# Designing a minibinder against a bacterial CaMKII association-domain protein

The target is a bacterial protein containing a calcium/calmodulin-dependent protein kinase II (CaMKII) association domain.

Target sequence: MTSATTRLLPAFAAVLLLAAGAAQARTETCQPTDEKKIAGLFDRWNDSLKTLDPAKVTANYAPDAVLLPTVANQPHATPAEINGYFVKFLKDQPQGAIDKRFIKIGCNLAQDVGTYTFSFKDGNKVSARYTFVYEFTGGKWLIVNHHSSAMPVKE

Starting binder sequence: GLSAEQMEAILKYYLKRGDATGFWKEIEPYITTEEAAEQLIRVLFRVYREPLTDSQKRFAIGQKQKVEKHKDELAQ

Here is the predicted structure of the unmutated complex.
């Protein structure tokens, strides 16, 4: 009775190595949030416009954020480009208001999409379609994508 | 009524000054029909194709939206 103990050792070693590789699969802890808190991120951004300080507006954006403004042809994909946009935009003293909103919340990622209207110091108003994408990172919600587009041209 | 040339002259005066309130106050009394509104929309669209600053682009977009709303009100 001496042959049953020598067949089992190699198979367990191979399984343990594969299981260790699979056990390193990443999991993400989702920060609790709700639609009211995500909607408040627009209010934070909009209030920062009142400072007339482009650095304070830019601080709402993640370091790797992309801004696509209504009137610029090129994406702004660096903090310097985003700041430079707001140097010009703030001169017109904009105030935003949400017209229609749809929020979707994922794990540490949220979307706020809809339409908004900006009022300017010259009495002008501009309505546009927007997307804000937020990411929770480093203990705070920051803008990672902001797209603003003009309404369609009426034929 | 105003010709397209007269509408463009008024528009460019206020666009250069950055005065959207003044623009509408001056031109609105002449925009009494859908046809006049459509003509002003075409003038705004034509001027938008010119070299404009970001602020001037927003002026033209916003005033076109205002004329479009005014046209819809005239149609009612």
């Amino acid at each position: 009775m001496t042959s049953a103990t020598t067949r089992l050792l190699p198979a367990f070693a191979a399984v343990l190595l594969l299981a260790a590789g699979a056990a390193q699969a990443r999991t993400e802890t989702c920060q609790p949030t709700d639609e009211k808190k995500i909607a408040g991120l627009f209010d934070r951004w909009n209030d920062s416009l009142k400072t007339l300080d482009p650095a304070k507006v830019t601080a709402n954006y993640a370091p790797d954020a992309v801004l696509l403004p209504t009137v610029a042809n090129q994406p702004h994909a660096t903090p310097a480009e985003i700041n430079g946009y707001f140097v010009k935009f703030l001169k017109d003293q904009p105030q935003g208001a949400i017209d229609k909103r749809f929020i979707k919340i994922g794990c540490n990622l949220a979307q706020d999409v809809g339409t908004y209207t900006f009022s300017f110091k010259d009495g002008n108003k501009v309505s546009a379609r927007y997307t804000f994408v937020y990411e929770f990172t480093g203990g705070k919600w920051l803008i990672v994508n902001h797209h603003s587009s003009a309404m369609p041209v009426k034929e | 009524g105003l010709s397209a040339e007269q509408m463009e002259a008024i528009l460019k005066y206020y666009l250069k000054r950055g005065d959207a309130t003044g623009f509408w106050k001056e031109i609105e009394p002449y925009i009494t029909t859908e046809e006049a509104a459509e003509q002003l929309i075409r003038v705004l669209f034509r001027v938008y194709r010119e070299p404009l600053t970001d602020s001037q682009k927003r002026f033209a977009i916003g005033q076109k939206q205002k004329v479009e709303k005014h046209k819809d009100e005239l149609a009612q």

All structures and binding outcomes here are predictions, with no laboratory measurement behind them.

1. What does G62->Q do in the binder's fourth helix, where the glycine lightly brushes the target's N124, K125 and V126? Predicted affinity falls sharply, and the starting design remains the running best. The variant cannot be placed on the target with confidence. Glycine has only a hydrogen for a side chain, so it probably lets the helix lie closer to this target strand than glutamine allows.

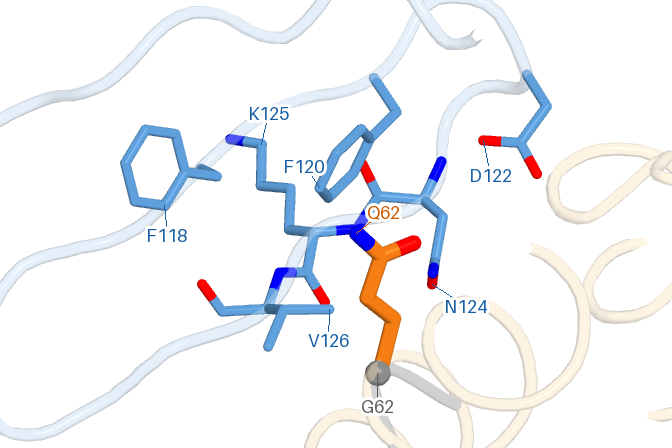
G62->Q is overlaid on the earlier pose, with the old residue gray, the new one orange, and target F118, F120, D122, N124, K125 and V126 blue. The close-ups each come from a single predicted structure, whose polar contacts are dashed; only those that persist from model to model count as bonds in the text.

2. On the same helix, R58 rests against the target's F89 and F120, forms a salt bridge with D92 and hydrogen-bonds through its backbone to N124, so how does R58->F fare? Predicted affinity rises, and this becomes the running best. F58 gives up the salt bridge but keeps the other contacts and adds target T70, V71 and V126. An aromatic ring likely suits this largely nonpolar pocket better than a charged group does.

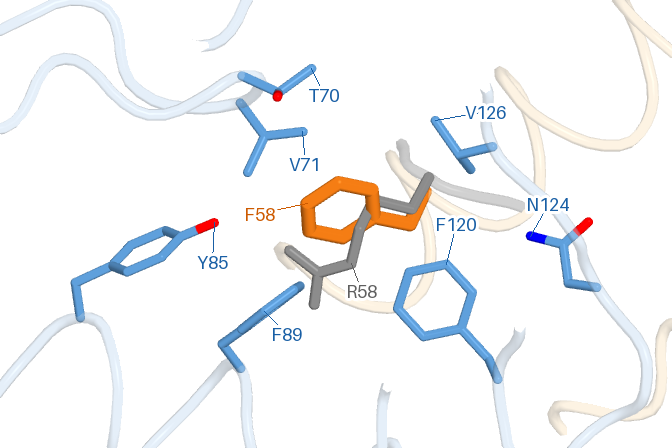
R58->F is shown among target T70, V71, Y85, F89, F120, N124 and V126.

3. What follows from D54->G, which replaces a fourth-helix aspartate that touches the target's V71 and forms a salt bridge with its K88? Predicted binding is reduced, so D54 stays. The glycine only grazes V71, and the binder's F45 loses its contact with target V153. The missing charge pair is a plausible cause, and glycine may also make the helix less stable.

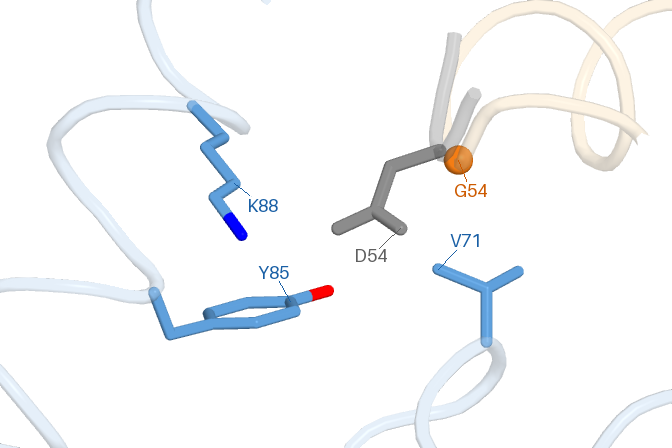
D54->G appears beside target V71, Y85 and K88.

4. Does D19->M matter, at a binder loop position that only skims the target's D122? Predicted binding is essentially unchanged, and the replacement is not kept. M19 finds no lasting partner. Binder K57 gains a hydrogen bond to the backbone of target V71, while binder A20 and T21 lose some of their contact with D122. These small shifts may offset each other.

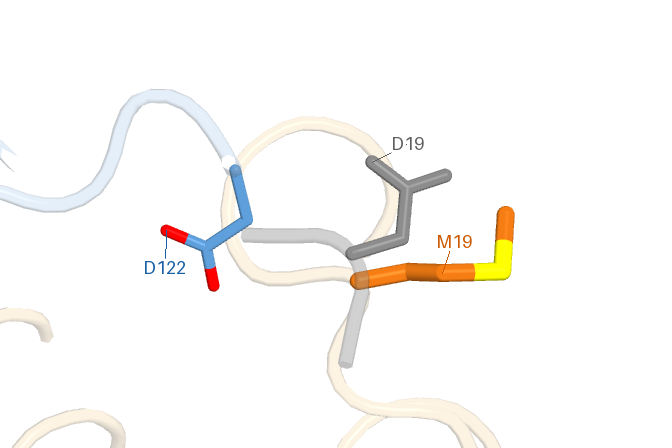
D19->M is drawn with target D122.

5. How about G62->L/E68->Q, changing both the glycine beside target N124, K125 and V126 and a fourth-helix glutamate in faint contact with target V153 and K154? Predicted affinity decreases steeply, and the pair is dropped. No reliable bound arrangement emerges. This round cannot separate the replacements, though round 1 makes crowding at position 62 the likelier cause.

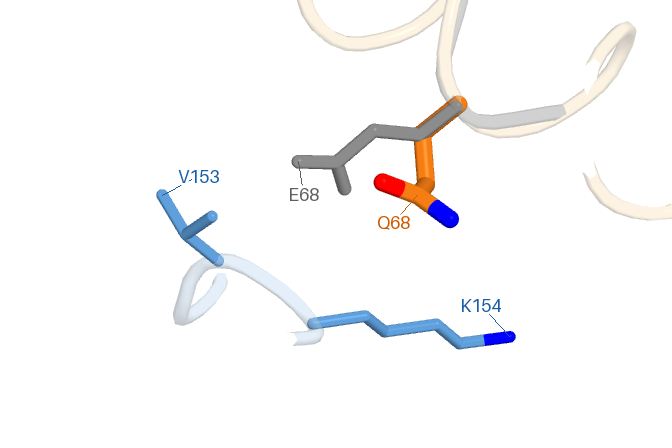
The E68->Q replacement is overlaid on the earlier pose near target V153 and K154.

6. The binder's S55, in the fourth helix, hydrogen-bonds to the target's D92, so what comes of S55->R? Predicted affinity stays about level, and the running best keeps its serine. The arginine lies against D92 without forming a salt bridge, and binder K57 gains a hydrogen bond to the backbone of target V71. One modest contact seems to substitute for another, and opposite charges placed near each other need not pair.

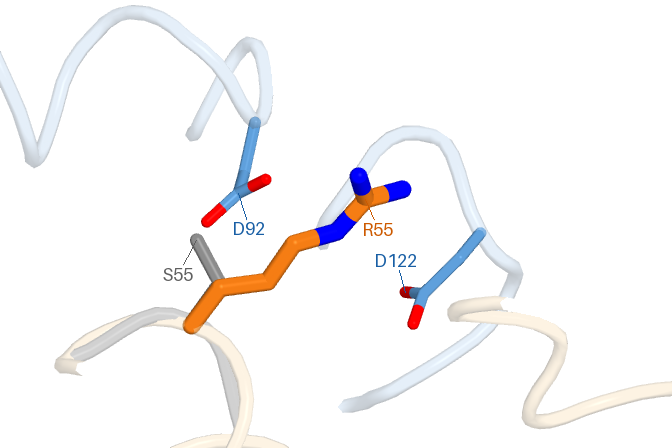
S55->R is shown with target D92 and D122.

7. What happens with K64->L, where the fourth-helix lysine leans on the target's V153? The replacement is predicted to diminish binding greatly and is set aside. The modelled complex is too uncertain to supply new contacts. Leucine would seem a natural partner for valine, so the old contact does not explain the result, though lysine's reach or charge may matter.

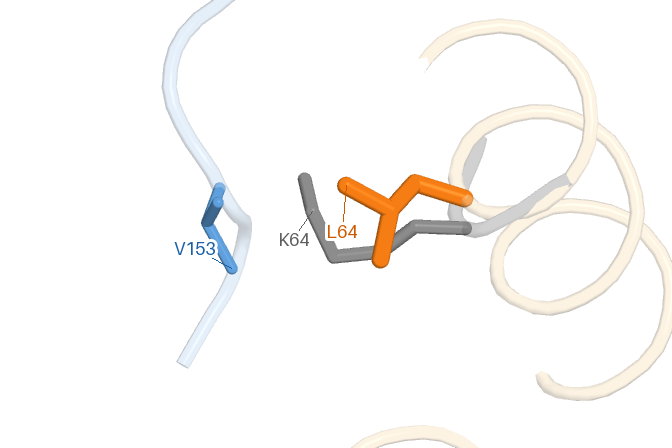
K64->L is superimposed on the earlier pose beside target V153.

8. What is the effect of F58->N, given that the binder's ring sits among target T70, V71, F89, F120 and V126? Predicted affinity falls a long way, so F58 is retained. The binder shifts on the target, and N58 keeps only the backbone hydrogen bond to target N124. A short polar side chain apparently cannot fill a pocket that phenylalanine occupies well and arginine's long chain reached in part.

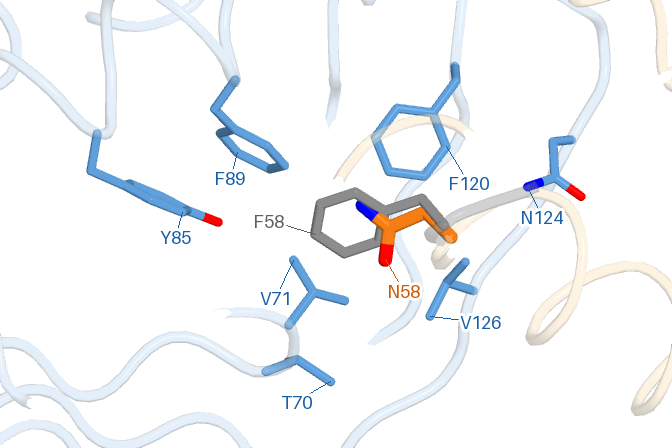
F58->N appears with target T70, V71, Y85, F89, F120, N124 and V126.

9. How does T21->S/E38->Q fare, when T21 in the binder's second helix hydrogen-bonds to the backbone of target D122 and E38 in its third helix has no regular partner? Predicted binding is improved, and both replacements enter the running best. S21 preserves the threonine's hydrogen bonds, Q38 makes no consistent contact, and binder A20 stops resting against D122. These contacts do not account for the gain, and neither replacement can be credited alone.

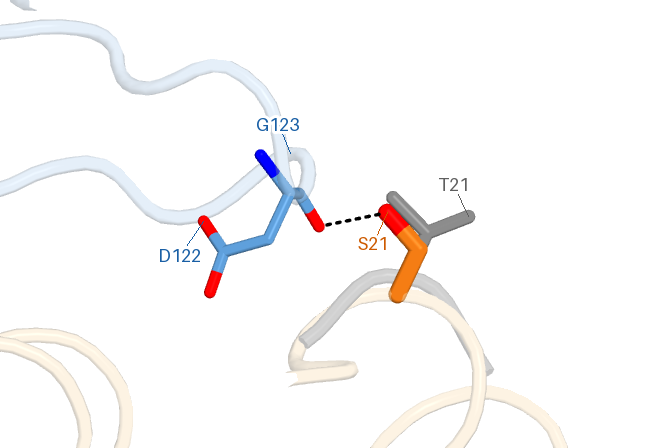
T21->S is drawn next to target D122 and G123.

10. What if S55->Y puts an aromatic side chain where the binder's serine hydrogen-bonds to target D92? A large decrease in predicted affinity follows, and S55 stays. The variant has no dependable placement on the target. Since the long arginine was tolerated in round 6, size alone is an unlikely explanation, but a rigid ring may be unable to bend out of the way.

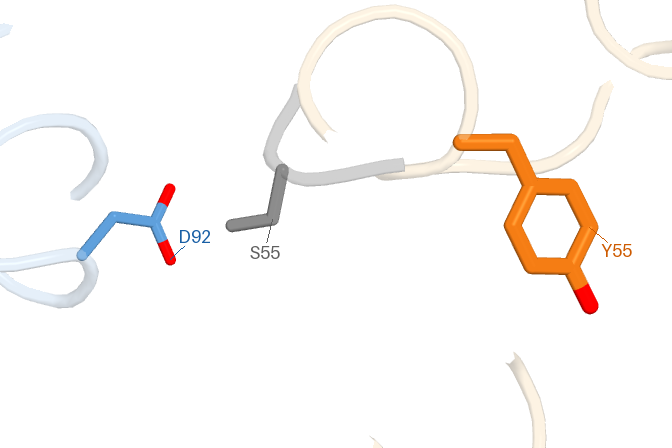
S55->Y is laid over the earlier pose near target D92.

11. In the binder's second helix, A20 nestles against the target's N124, so what does A20->K bring? Predicted binding is strongly reduced, and the alanine is kept. K20 forms a salt bridge with target D122, and binder Q38, Q65 and E68 pick up contacts with target E155, V126 and K154, respectively. However, binder S21 loses its hydrogen bonds to D122, and binder Q63 loses its bond to N124. That network appears to be worth more than the added contacts.

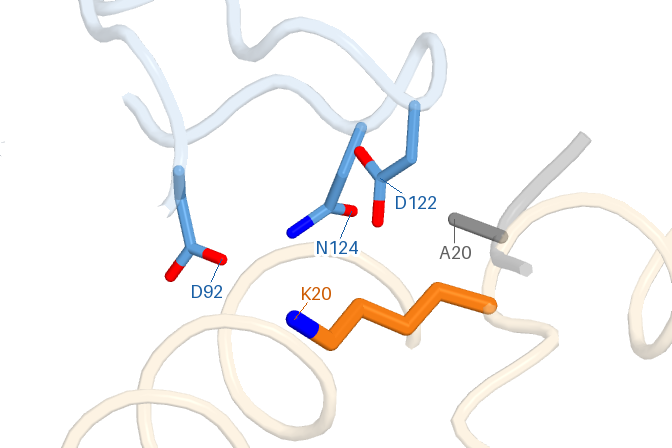
A20->K is shown with target D92, D122 and N124.

12. What results from D54->R/F59->A in the fourth helix, where D54 meets target V71 and K88, and F59 just reaches target D122 and N124? Predicted affinity falls heavily, and neither replacement is carried forward. There is no trustworthy complex to inspect. Arginine could repel K88, and losing the phenylalanine could weaken the binder's own fold, but the round cannot distinguish these possibilities.

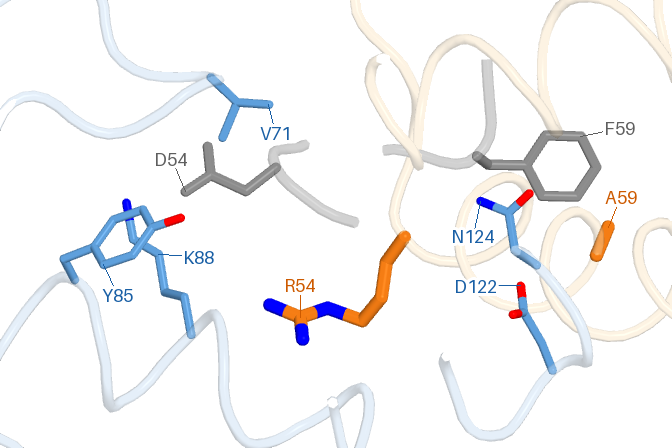
D54->R/F59->A is overlaid on the earlier pose with target V71, Y85, K88, D122 and N124.

13. And D19->N/D54->E, which neutralizes the loop residue skirting target D122 and lengthens the acid that contacts target V71 and K88? Together they are predicted to diminish binding severely, leaving the running best as it is. Neither new residue holds a stable contact with the target. Because position 19 accepted methionine, suspicion leans toward position 54, where length may matter as well as charge, although the pair does not isolate it.

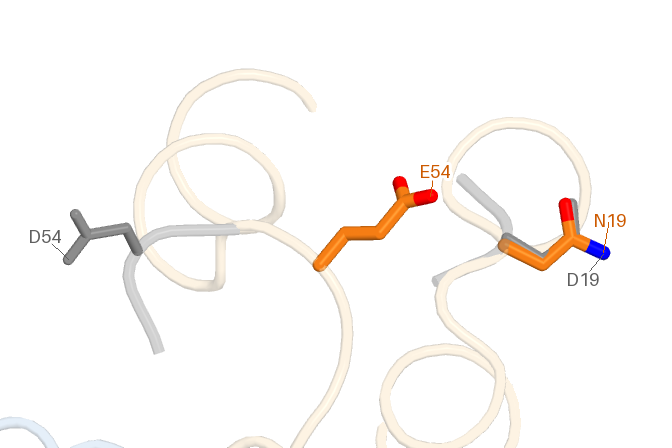
D19->N/D54->E is shown with the old binder laid onto the new pose and no target residue near enough to draw.

14. The fourth-helix residue K57 lies against the target's V71 and hydrogen-bonds to its backbone, so how does K57->I turn out? Predicted affinity decreases greatly, and K57 remains. The binder moves, I57 has no persistent partner, and binder D54 no longer rests on target K88. Lysine probably supplies a combination that the shorter, branched isoleucine lacks: a flexible hydrocarbon stem with a hydrogen-bonding tip.

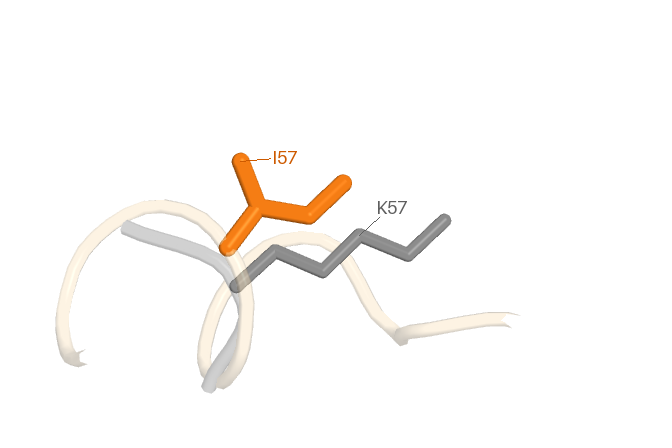
K57->I is shown with the old binder superimposed on the new pose and no target residue within drawing range.

15. What does G62->I do where the binder's glycine passes close to target N124, K125 and V126? Predicted binding is much reduced, and the glycine stays. No convincing bound position is found. Nonpolar isoleucine fares like polar glutamine, which suggests that the limit here is space, whatever the side chain's polarity.

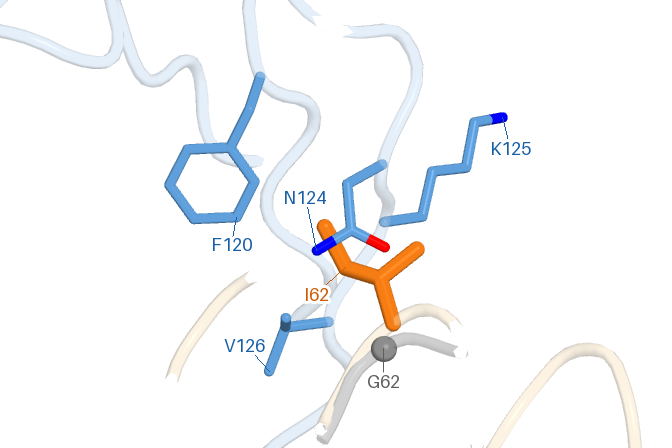
G62->I is laid over the earlier pose with target F120, N124, K125 and V126.

16. How does D54->F/G62->H fare, placing rings at the aspartate that meets target V71 and K88 and at the glycine facing target N124 through V126? Predicted affinity falls far below that of the running best, and the pair is discarded. The binder's placement is unresolved. Phenylalanine cannot form the salt bridge and histidine may crowd the target strand, so either or both could be responsible.

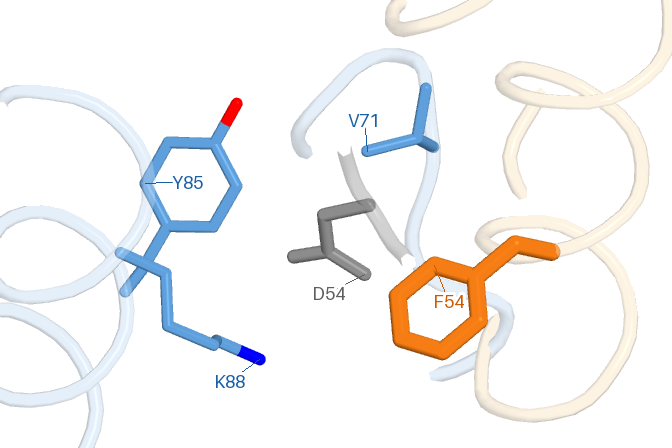
The D54->F replacement is overlaid on the earlier pose beside target V71, Y85 and K88.

17. What about E68->Q alone, at a fourth-helix position that has no regular target contact in the running best? Predicted affinity increases, making this the new running best. Q68 settles against target V153. Elsewhere, binder Q38 hydrogen-bonds to the backbone of target K154, and binder I41 and I61 meet target V153 and A150, respectively. Removing the charge may let this end of the binder sit closer to the target loop, which carries both nonpolar V153 and acidic E155. The result also points to G62->L as the cause of the loss in round 5.

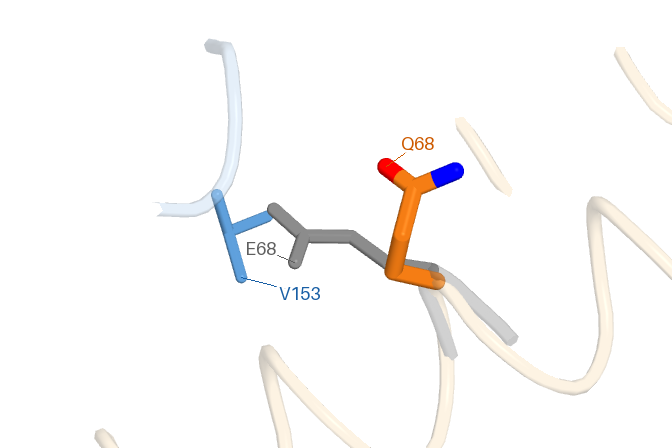
E68->Q is drawn with target V153.

18. What comes of G62->H/K64->L, altering the glycine alongside target N124 through V126 and the lysine that touches target V153? The pair is predicted to diminish binding drastically and is not adopted. Its contacts cannot be read with any confidence. K64->L was already damaging alone, and every variant with a larger residue at position 62 has fared poorly, so both may contribute.

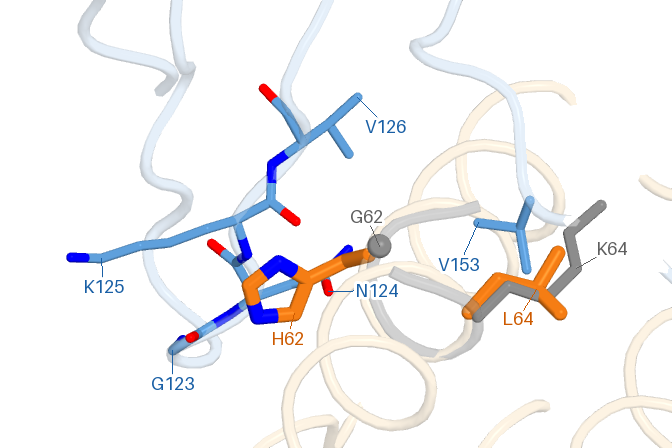
G62->H/K64->L is superimposed on the earlier pose with target G123, N124, K125, V126 and V153.

19. How does K64->R compare, replacing that same lysine beside the target's V153? Predicted binding is about the same, and the running best keeps K64. The arginine maintains the V153 contact, binder Q65 gains one there too, and binder F45 loses its contact with target K154. Set against leucine, this suggests that position 64 needs a long, flexible, positively charged side chain, though length and charge are not tested separately.

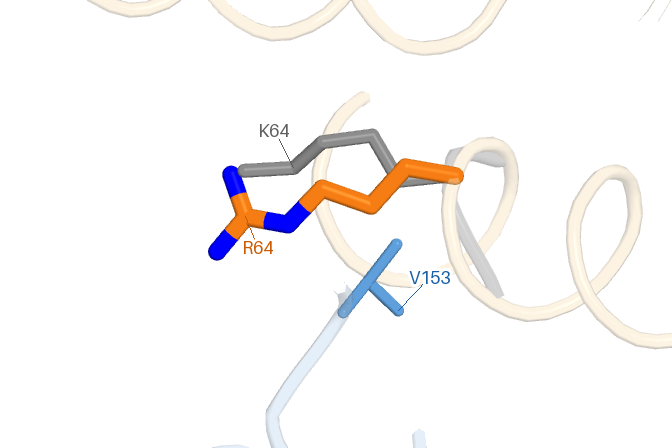
K64->R appears next to target V153.

The best design overall is the one from round 17. It carries T21->S/E38->Q/R58->F/E68->Q, and its predicted affinity is far higher than that of the starting binder.

Final binder sequence: GLSAEQMEAILKYYLKRGDASGFWKEIEPYITTEEAAQQLIRVLFRVYREPLTDSQKFFAIGQKQKVQKHKDELAQ

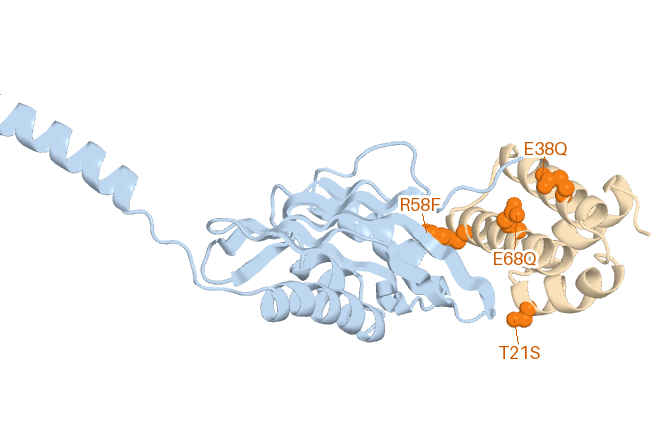
The whole final complex is shown with the target pale blue, the binder pale orange, and the side chains that differ from the start as orange spheres.

The predictions favor a binder whose fourth helix carries most of the interface. At its center, they favor phenylalanine at position 58, filling the pocket of target T70, V71, F89, F120 and V126, and glycine at 62, where the helix passes the target strand. Around these they favor aspartate at 54 to pair with target K88, lysine at 57 to reach target V71, and lysine or arginine at 64 against target V153. Position 55 accepts serine or arginine beside target D92.

At one edge, the predictions favor the binder's small A20 and S21, which preserve hydrogen bonding to target D122. At the other, they favor a neutral glutamine at 68, joining binder I41 and F45 around target V153. Binder Q38 reaches the backbone of target K154, although S21 and Q38 are supported only as a pair.

The replacements to avoid, on these predictions, are a larger residue at 62, a short polar one at 58, tyrosine at 55, lysine at 20, and anything that breaks the salt bridge at 54. The same goes for swapping the lysines at 57 and 64 for branched hydrophobic residues, even though each faces a valine on the target.